Scientist: An aspartate on a helix of our target, a DUF1311 domain-containing protein from Xanthomonadaceae, takes hydrogen bonds from both CDR1 and CDR3 of the starting nanobody.

The target is: MKSFTTLLLLLAGAAHADDHWCDLPRAHPLDAAMAVAMEASGGVTVDMHDAQGVAFDGWDAELNRLYRNVMQQFGDGVRAITLRDAQRAWLAWDRAETRSDLAQQAEGGSSGPLMVTALATQRRRARACTLHDMQGEP

The nanobody starts as: QVQLVESGGGLVQPGGSLRLSCVASGFTLSDYTINWFRQAPGKEREFVAGVKSRLGVTYYADSVKGRFTVSRDDAKNTVYLQMNSLKPEDTGVYYCKRSPSYNDPPLWGQGTQVTVSS

A model of the two together, with the target as the first chain:
């Protein structure tokens, strides 16, 4: 029931829903920066888009950094080959999800692009956690 | 050395079209969110349209939605603003802006004049 509990917390939007990224004890700097930037936007649409852009770029960079780290750990064997294939499939899926989100938001007015961006960022944030967990512990 | 250079402005009659270009130098334009703004004399600079970084999602001010289209050509490191069905109210200086990122402050172009007049 973890997914159900997480969905309910996201719907509630409560600050005490402190599920930090990847169940780590502290908030990820990207999540903290996003919260600050969104607050500073004051609901002004262009500033909200700017805040989302920073978050999207940050999580995309973090995803790629974690991917490179895991690939370096896996070396040149079958684990690296299959992870590369999985990551390529994930990217193709992410692009398809974006196209689907855009189609569903076609009637959504000015908030549609904000939703599409938020979903793309969340997919990166989630995939980054999967890659983080692959690094293992020292 | 980083810069943005707008071009393509001019005088056009109501109902006409113009395409503005914003060419980036010294950085990869698709790594950043790019916005178009305009400023009429005596008025504040206002948002017109934008495109998100690598995601490529576009968004528009209500006053231009359906008439203006932003697009990006990564090979030319250029963002375009296609302006159709122009109105006198669209008159102003048009600027492209590279939005701030984690380590980079905002960057503005010099602007290009668009005049819509009978």
């Amino acid at each position: 029931m973890k997914s159900f509990t997480t969905l309910l917390l996201l719907l509630a939007g409560a600050a005490h829903a402190d599920d930090h990224w990847c169940d780590l004890p502290r908030a990820h700097p990207l999540d903290a920066a996003m919260a600050v930037a969104m607050e500073a936007s004051g609901g002004v649409t262009v500033d909200m888009h700017d805040a989302q852009g920073v978050a999207f770029d940050g999580w995309d960079a973090e995803l790629n950094r974690l991917y490179r780290n895991v690939m370096q750990q896996f070396g040149d064997g079958v684990r690296a080959i299959t992870l590369r294939d999985a990551q390529r499939a994930w990217l193709a899926w992410d692009r398809a999800e974006t196209r689907s989100d855009l189609a569903q938001q076609a009637e959504g007015g000015s908030s549609g692009p904000l939703m599409v961006t938020a979903l793309a960022t969340q997919r990166r944030r989630a995939r980054a956690c999967t890659l983080h967990d692959m690094q293992g512990e020292p | 050395q980083v810069q943005l250079v707008e071009s393509g402005g001019g005088l056009v009659q109501p109902g006409g079209s113009l395409r503005l270009s914003c060419v980036a130098s010294g950085f990869t334009l698709s790594d950043y969110t790019i916005n178009w703004f305009r400023q009429a004399p005596g008025k504040e600079r206002e948002f017109v349209a934008g495109v998100k970084s690598r995601l490529g999602v576009t968004y528009y001010a209500d006053s231009v939605k359906g008439r203006f289209t932003v697009s990006r050509d990564d090979a030319k490191n250029t963002v375009y603003l296609q302006m159709n069905s122009l109105k006198p109210e669209d008159t102003g200086v048009y600027y492209c802006k590279r939005s701030p990122s984690y380590n980079d402050p905002p960057l503005w172009g010099q602007g290009t004049q668009v005049t819509v007049s009978s």

Colleague: That is target D50, numbering each chain sequentially rather than by an antibody scheme. Every structure and outcome here is computed, not measured. Each mutation is made in the nanobody, on the best design so far, the incumbent.

Scientist: Should Y59V be considered a downgrade?

Colleague: Yes, a large predicted downgrade. Y59 in CDR2 rests against target H49 and P113, and the mutant has no reliable placement. Valine is probably too short to cover the surface that the ring spans.

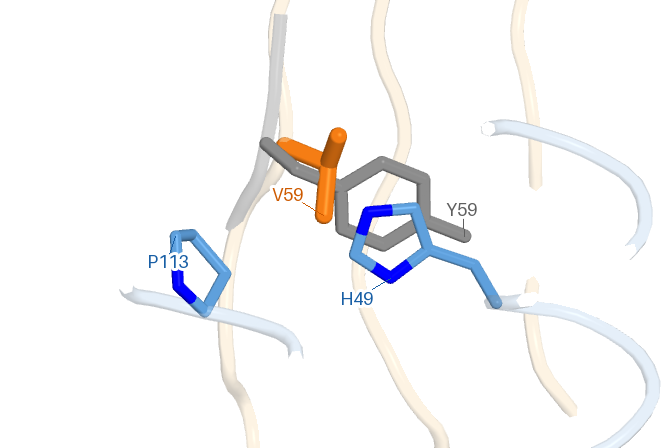
Y59V near target H49 and P113, with the old side chain gray, the new one orange and target residues blue. Here and below, any dashes link polar atoms that lie close in one sampled model; the discussion ignores those that don't recur across predictions.

Scientist: Do N35Y, S53N and T58L make the binder less effective?

Colleague: Yes, far less, by prediction. N35 in CDR1 hydrogen-bonds to target D50; in CDR2, S53 bonds to target D57 and T58 grazes target P113. The mutant's position is uncertain. Tyrosine may crowd the aspartate, but no mutation can be singled out.

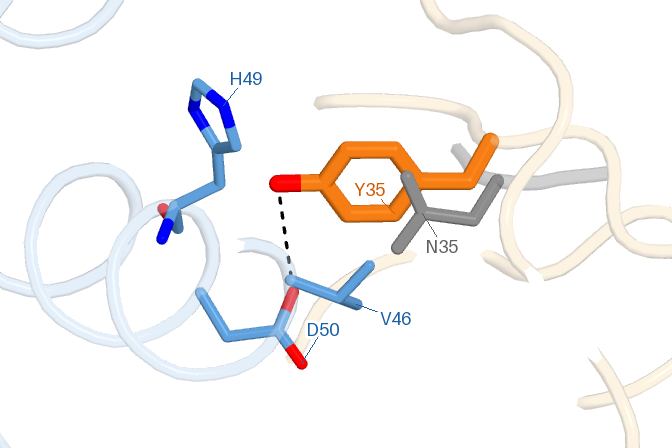
N35Y beside target V46, H49 and D50.

Scientist: Is binding impaired by K52N, Y59D and K97F?

Colleague: Yes, severely in the prediction, with no dependable complex. K52 in CDR2 hydrogen-bonds to target H49, Q52 and T117, which asparagine may not reach. The mutant also trades the Y59 ring for an acid and removes a CDR3 positive charge near target D50, plausibly a poor match for this acidic site.

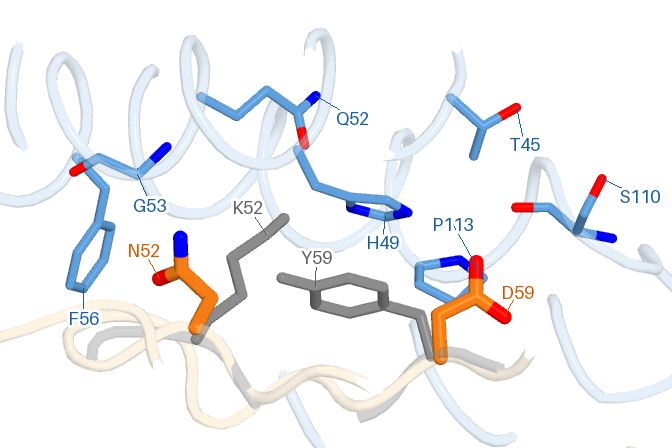
K52N and Y59D among target H49, Q52, F56 and P113.

Scientist: Are L55W, V57Y and Y59F likely to be harmful?

Colleague: Yes, they are predicted to be very harmful. In CDR2, L55 nestles against target F56, T117 and A120, while V57 and Y59 meet target P113. The mutant cannot be placed reliably. Larger rings may not fit, though the lost tyrosine hydroxyl could also matter.

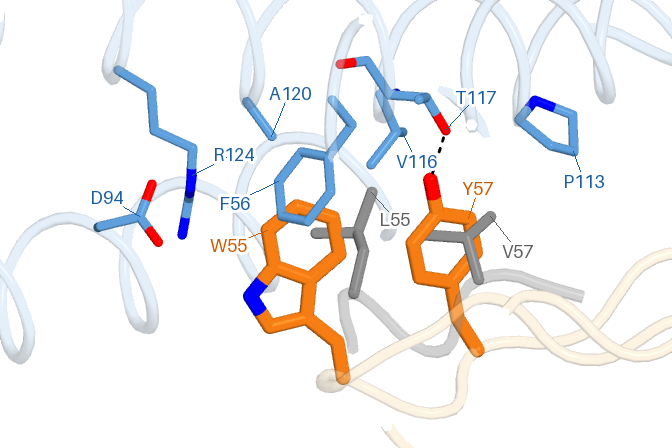
L55W and V57Y near target F56, P113, T117 and A120.

Scientist: Is S101K a downgrade from the incumbent?

Colleague: No, essentially a lateral move in the predictions. S101 in CDR3 only brushes target V54; lysine forms a salt bridge with target D57, and binder K52 gains packing against target T117. The bridge may only repay the cost of shedding water. The incumbent stays.

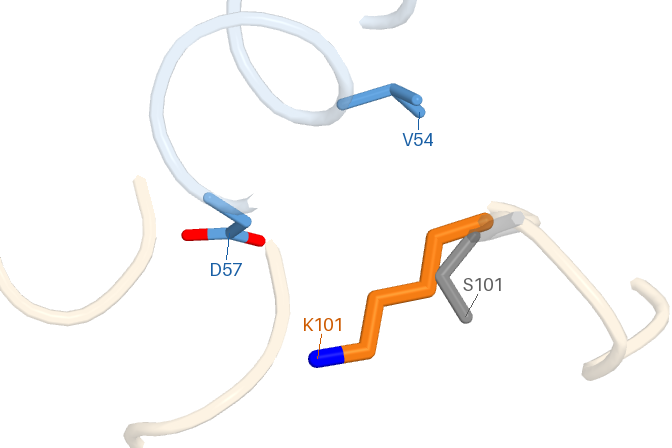
S101K beside target V54 and D57.

Scientist: Do L55I and S99R render the binder less effective?

Colleague: Yes, much less, as modelled, and no clear pose emerges. Isoleucine branches closer to the backbone, which could spoil the fit of L55 against target F56. Arginine is far longer than S99, which hydrogen-bonds from CDR3 to target D50. Either could be responsible.

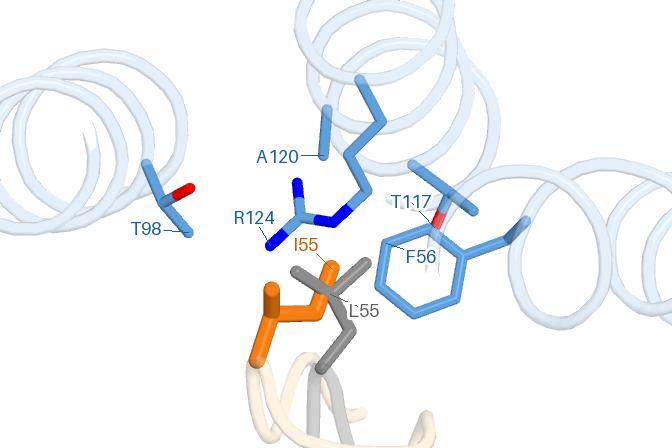
L55I among target F56, T98, T117 and A120.

Scientist: Is binding impaired by S99N alone?

Colleague: Yes, predicted binding is badly impaired. The serine's hydrogen bond to target D50 gives way to an uncertain complex. Asparagine can also donate hydrogen bonds, so I infer that the small size and geometry of serine matter here.

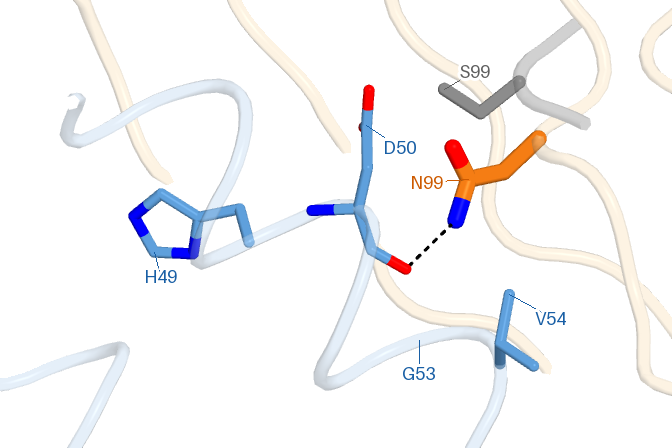
S99N near target H49, D50, G53 and V54.

Scientist: Is Y102T likely to harm binding?

Colleague: No, it is expected to help, and this mutant becomes the incumbent. Both side chains at this CDR3 position merely skim target V54. Binder K52 gains packing on target T117, but it does so with S101K too, without benefit, so the contacts leave the gain unexplained.

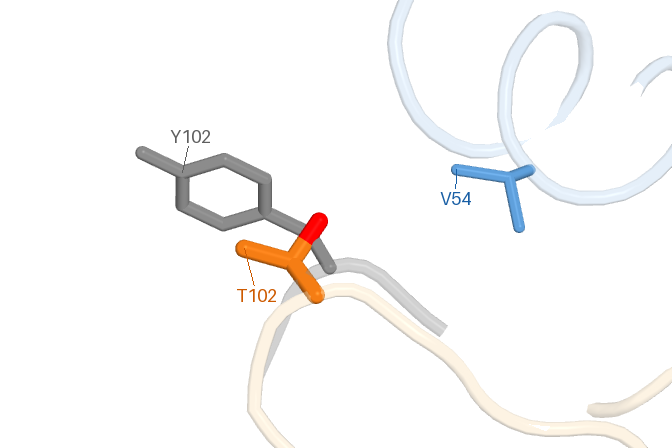
Y102T beside target V54.

Scientist: Should S53F and K97R, with the reversion T102Y, count as a downgrade?

Colleague: No, a predicted upgrade, and all three carry forward. Where K97 hardly meets target D50, R97 forms a salt bridge, a pairing that suits arginine's broad charged tip. The restored Y102 now lies against target L30, D57 and G58. Binder R54 gains packing on target F56, and binder P100 on target D50.

F53 has no stable contact, so the serine's bond to target D57 goes, as does the bond from binder N35 to target D50. The loops seem to resettle, but the credit cannot be divided.

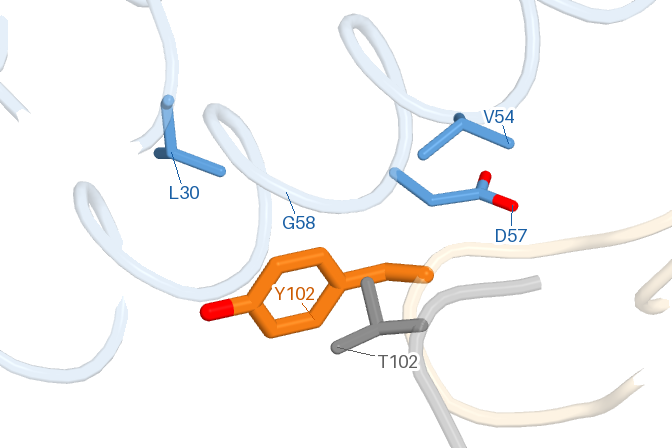
T102Y near target L30, V54, D57 and G58, with the old binder laid onto the new pose.

Scientist: Do N35Q, Y59K and R97T make it less effective?

Colleague: Yes, far less by prediction, with no trustworthy placement. N35 now only grazes target D50, but threonine cannot replace the R97 salt bridge to it, and lysine lacks the flat face Y59 offers target H49 and P113. Both losses may contribute.

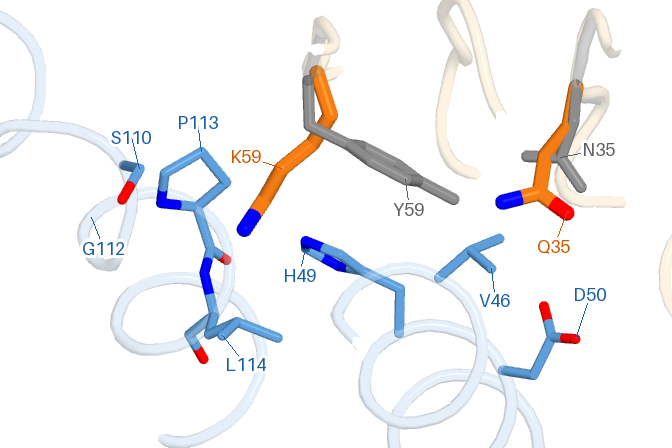
Y59K and N35Q near target V46, H49, D50 and P113.

Scientist: Is binding impaired by S101R?

Colleague: Yes, modelled binding is impaired. Serine lightly touches target V54 and D57; arginine packs against that aspartate and salt-bridges to it, but binder Y102 loses its packing on target D57 and G58. The neighbors may compete for space, which would fit S101K being harmless when the tyrosine has no such packing to lose.

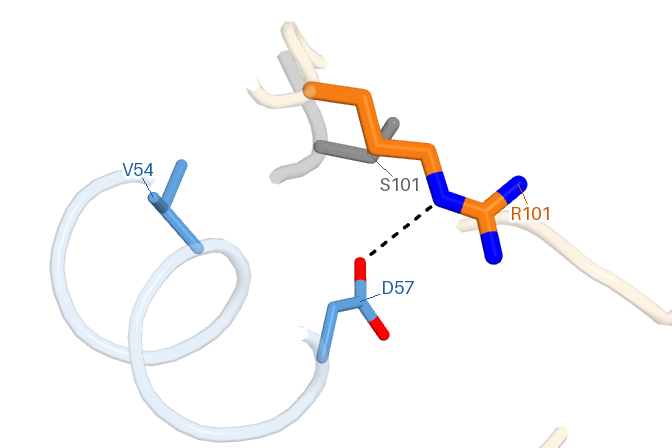
S101R beside target V54 and D57.

Scientist: Are V57T and R97A likely to be harmful?

Colleague: Yes, very harmful in the prediction, leaving the pose unresolved. Threonine puts a hydroxyl where V57 meets the nonpolar target P113 and V116, and alanine removes the charge that pairs with target D50. Their effects cannot be separated.

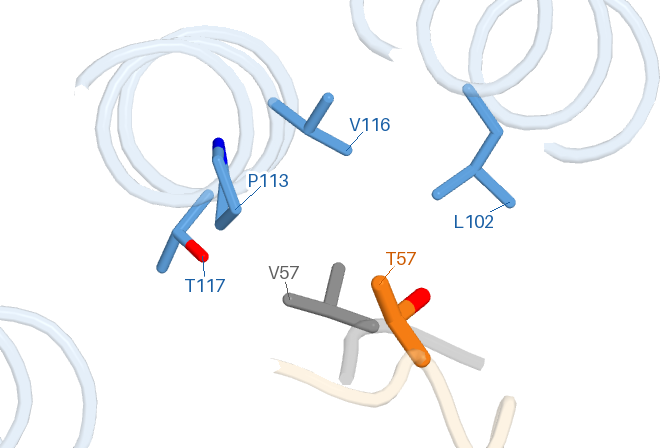
V57T near target L102, P113, V116 and T117.

Scientist: Are K52R and T58I together a downgrade?

Colleague: No, a computed upgrade, and the new incumbent. K52 both packs against and hydrogen-bonds to target H49 and T117. R52 keeps both interactions with T117 and bonds to the backbone of H49, though it loses the packing there. Binder position 58 still just grazes target P113. Arginine may offer better bonding geometry, but neither mutation is tested alone.

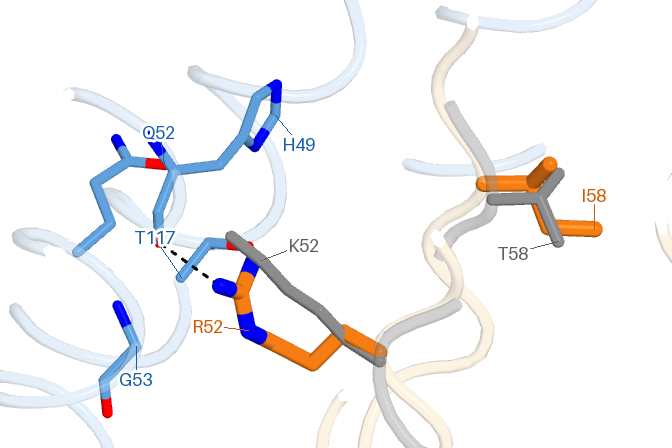
K52R and T58I with target H49, Q52, G53 and T117.

Scientist: Do R54Y, L55W and Y102W render the binder less effective?

Colleague: Yes, far less as predicted, and the complex is ill defined. R54 in CDR2 lies on target F56 and salt-bridges to target D60, a bridge tyrosine cannot make. Tryptophans may also overfill the spaces that L55 occupies by target F56 and Y102 by target L30 and G58.

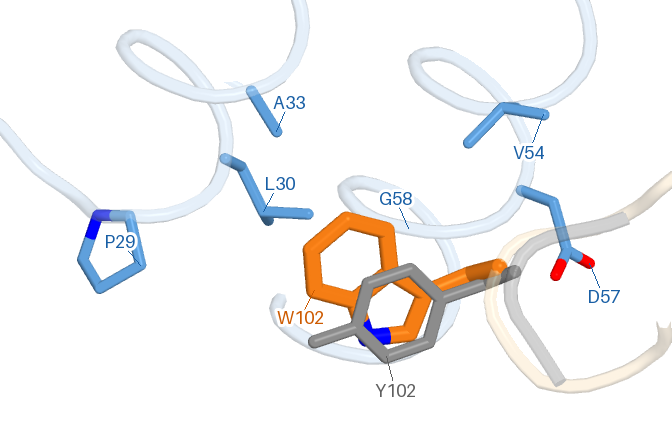
Y102W near target L30, V54, D57 and G58.

Scientist: Is binding impaired by R54M and L55Y?

Colleague: Yes, heavily, by prediction, with no settled pose. Methionine removes a positive charge close to target R124, but also the pairing with target D60. Tyrosine may be too bulky for leucine's seat among target F56, T98, T117 and A120.

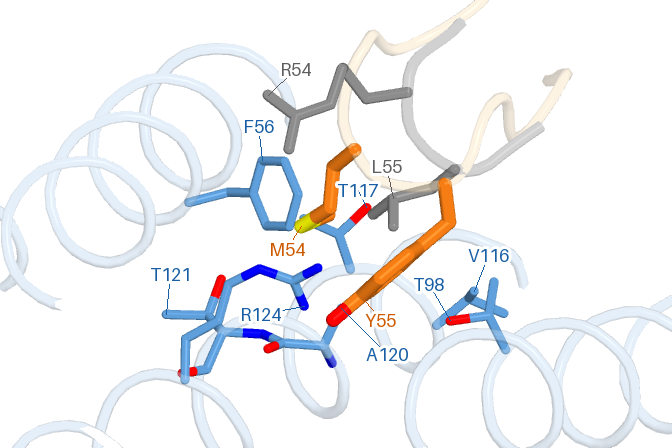
L55Y and R54M among target F56, T98, T117, A120 and R124.

Scientist: Is I58V likely to be harmful?

Colleague: No, it is predicted to be neutral, and the incumbent keeps I58. Either residue scarcely reaches target P113, so the extra carbon of isoleucine seems to add little at the interface.

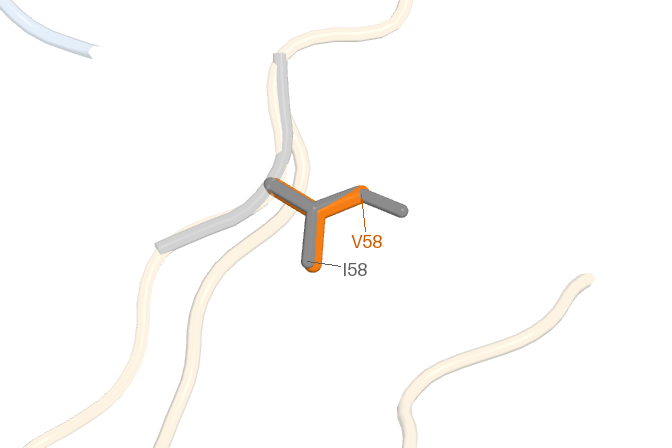
I58V, with no target residue close enough to be drawn.

Scientist: Should I58L with S99E be considered a downgrade?

Colleague: Yes, a steep predicted downgrade. L58, like isoleucine, only skims target P113. E99 replaces serine's hydrogen bond with a negative charge pressed against target D50. Repulsion is the likelier cause, consistent with the sensitivity S99N shows, though leucine is not cleared.

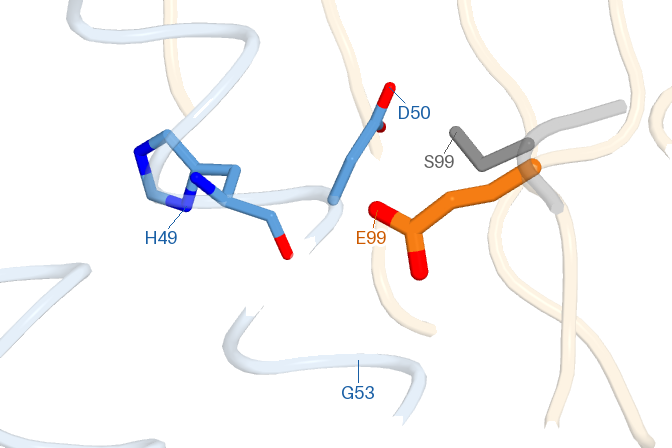
S99E beside target H49, D50 and G53.

Scientist: Do Y59R and P100S make the binder less effective?

Colleague: Yes, much less in the prediction, and its placement is doubtful. The mutant gives up the ring lying on target H49 and P113 and the proline resting against target D50. Serine might also loosen CDR3.

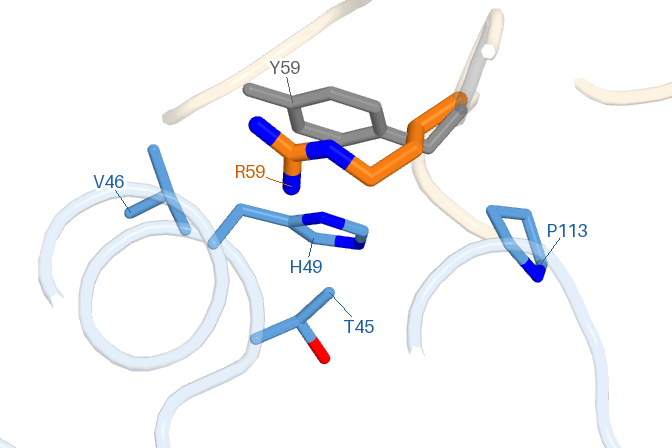
Y59R near target T45, V46, H49 and P113.

Scientist: Which design comes out best overall?

Colleague: The incumbent carrying K52R, S53F, T58I and K97R. It is predicted to be far better than the start, and its interface is modelled with confidence.

Its sequence is: QVQLVESGGGLVQPGGSLRLSCVASGFTLSDYTINWFRQAPGKEREFVAGVRFRLGVIYYADSVKGRFTVSRDDAKNTVYLQMNSLKPEDTGVYYCRRSPSYNDPPLWGQGTQVTVSS

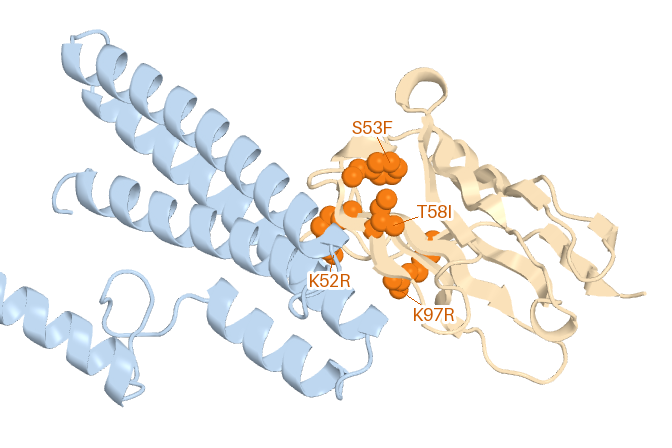
The whole final complex, with the target pale blue, the binder pale orange and side chains that differ from the start as orange spheres.

Scientist: So what does this target want from a binder?

Colleague: The predictions favor matching its helical face with both charge and close packing. Around target D50, they favor arginine at binder position 97, a small serine at 99 and proline at 100, with Y102 lying on target L30 and G58. In CDR2, they favor R52 bonding to target H49 and T117, and R54 pairing with target D60.

The nonpolar contacts come from binder L55 by target F56, V57 by target P113 and V116, and the Y59 ring across target H49 and P113, while framework F37 and F47 cover target V46.

The clearest warnings are against shrinking Y59 or enlarging S99, since single mutants support both. Combined mutants also suggest avoiding large rings at 55, an acid at 99 and loss of positive charge at 54 or 97. An added salt bridge from position 101 brings no predicted gain, and may cost a neighbor its packing.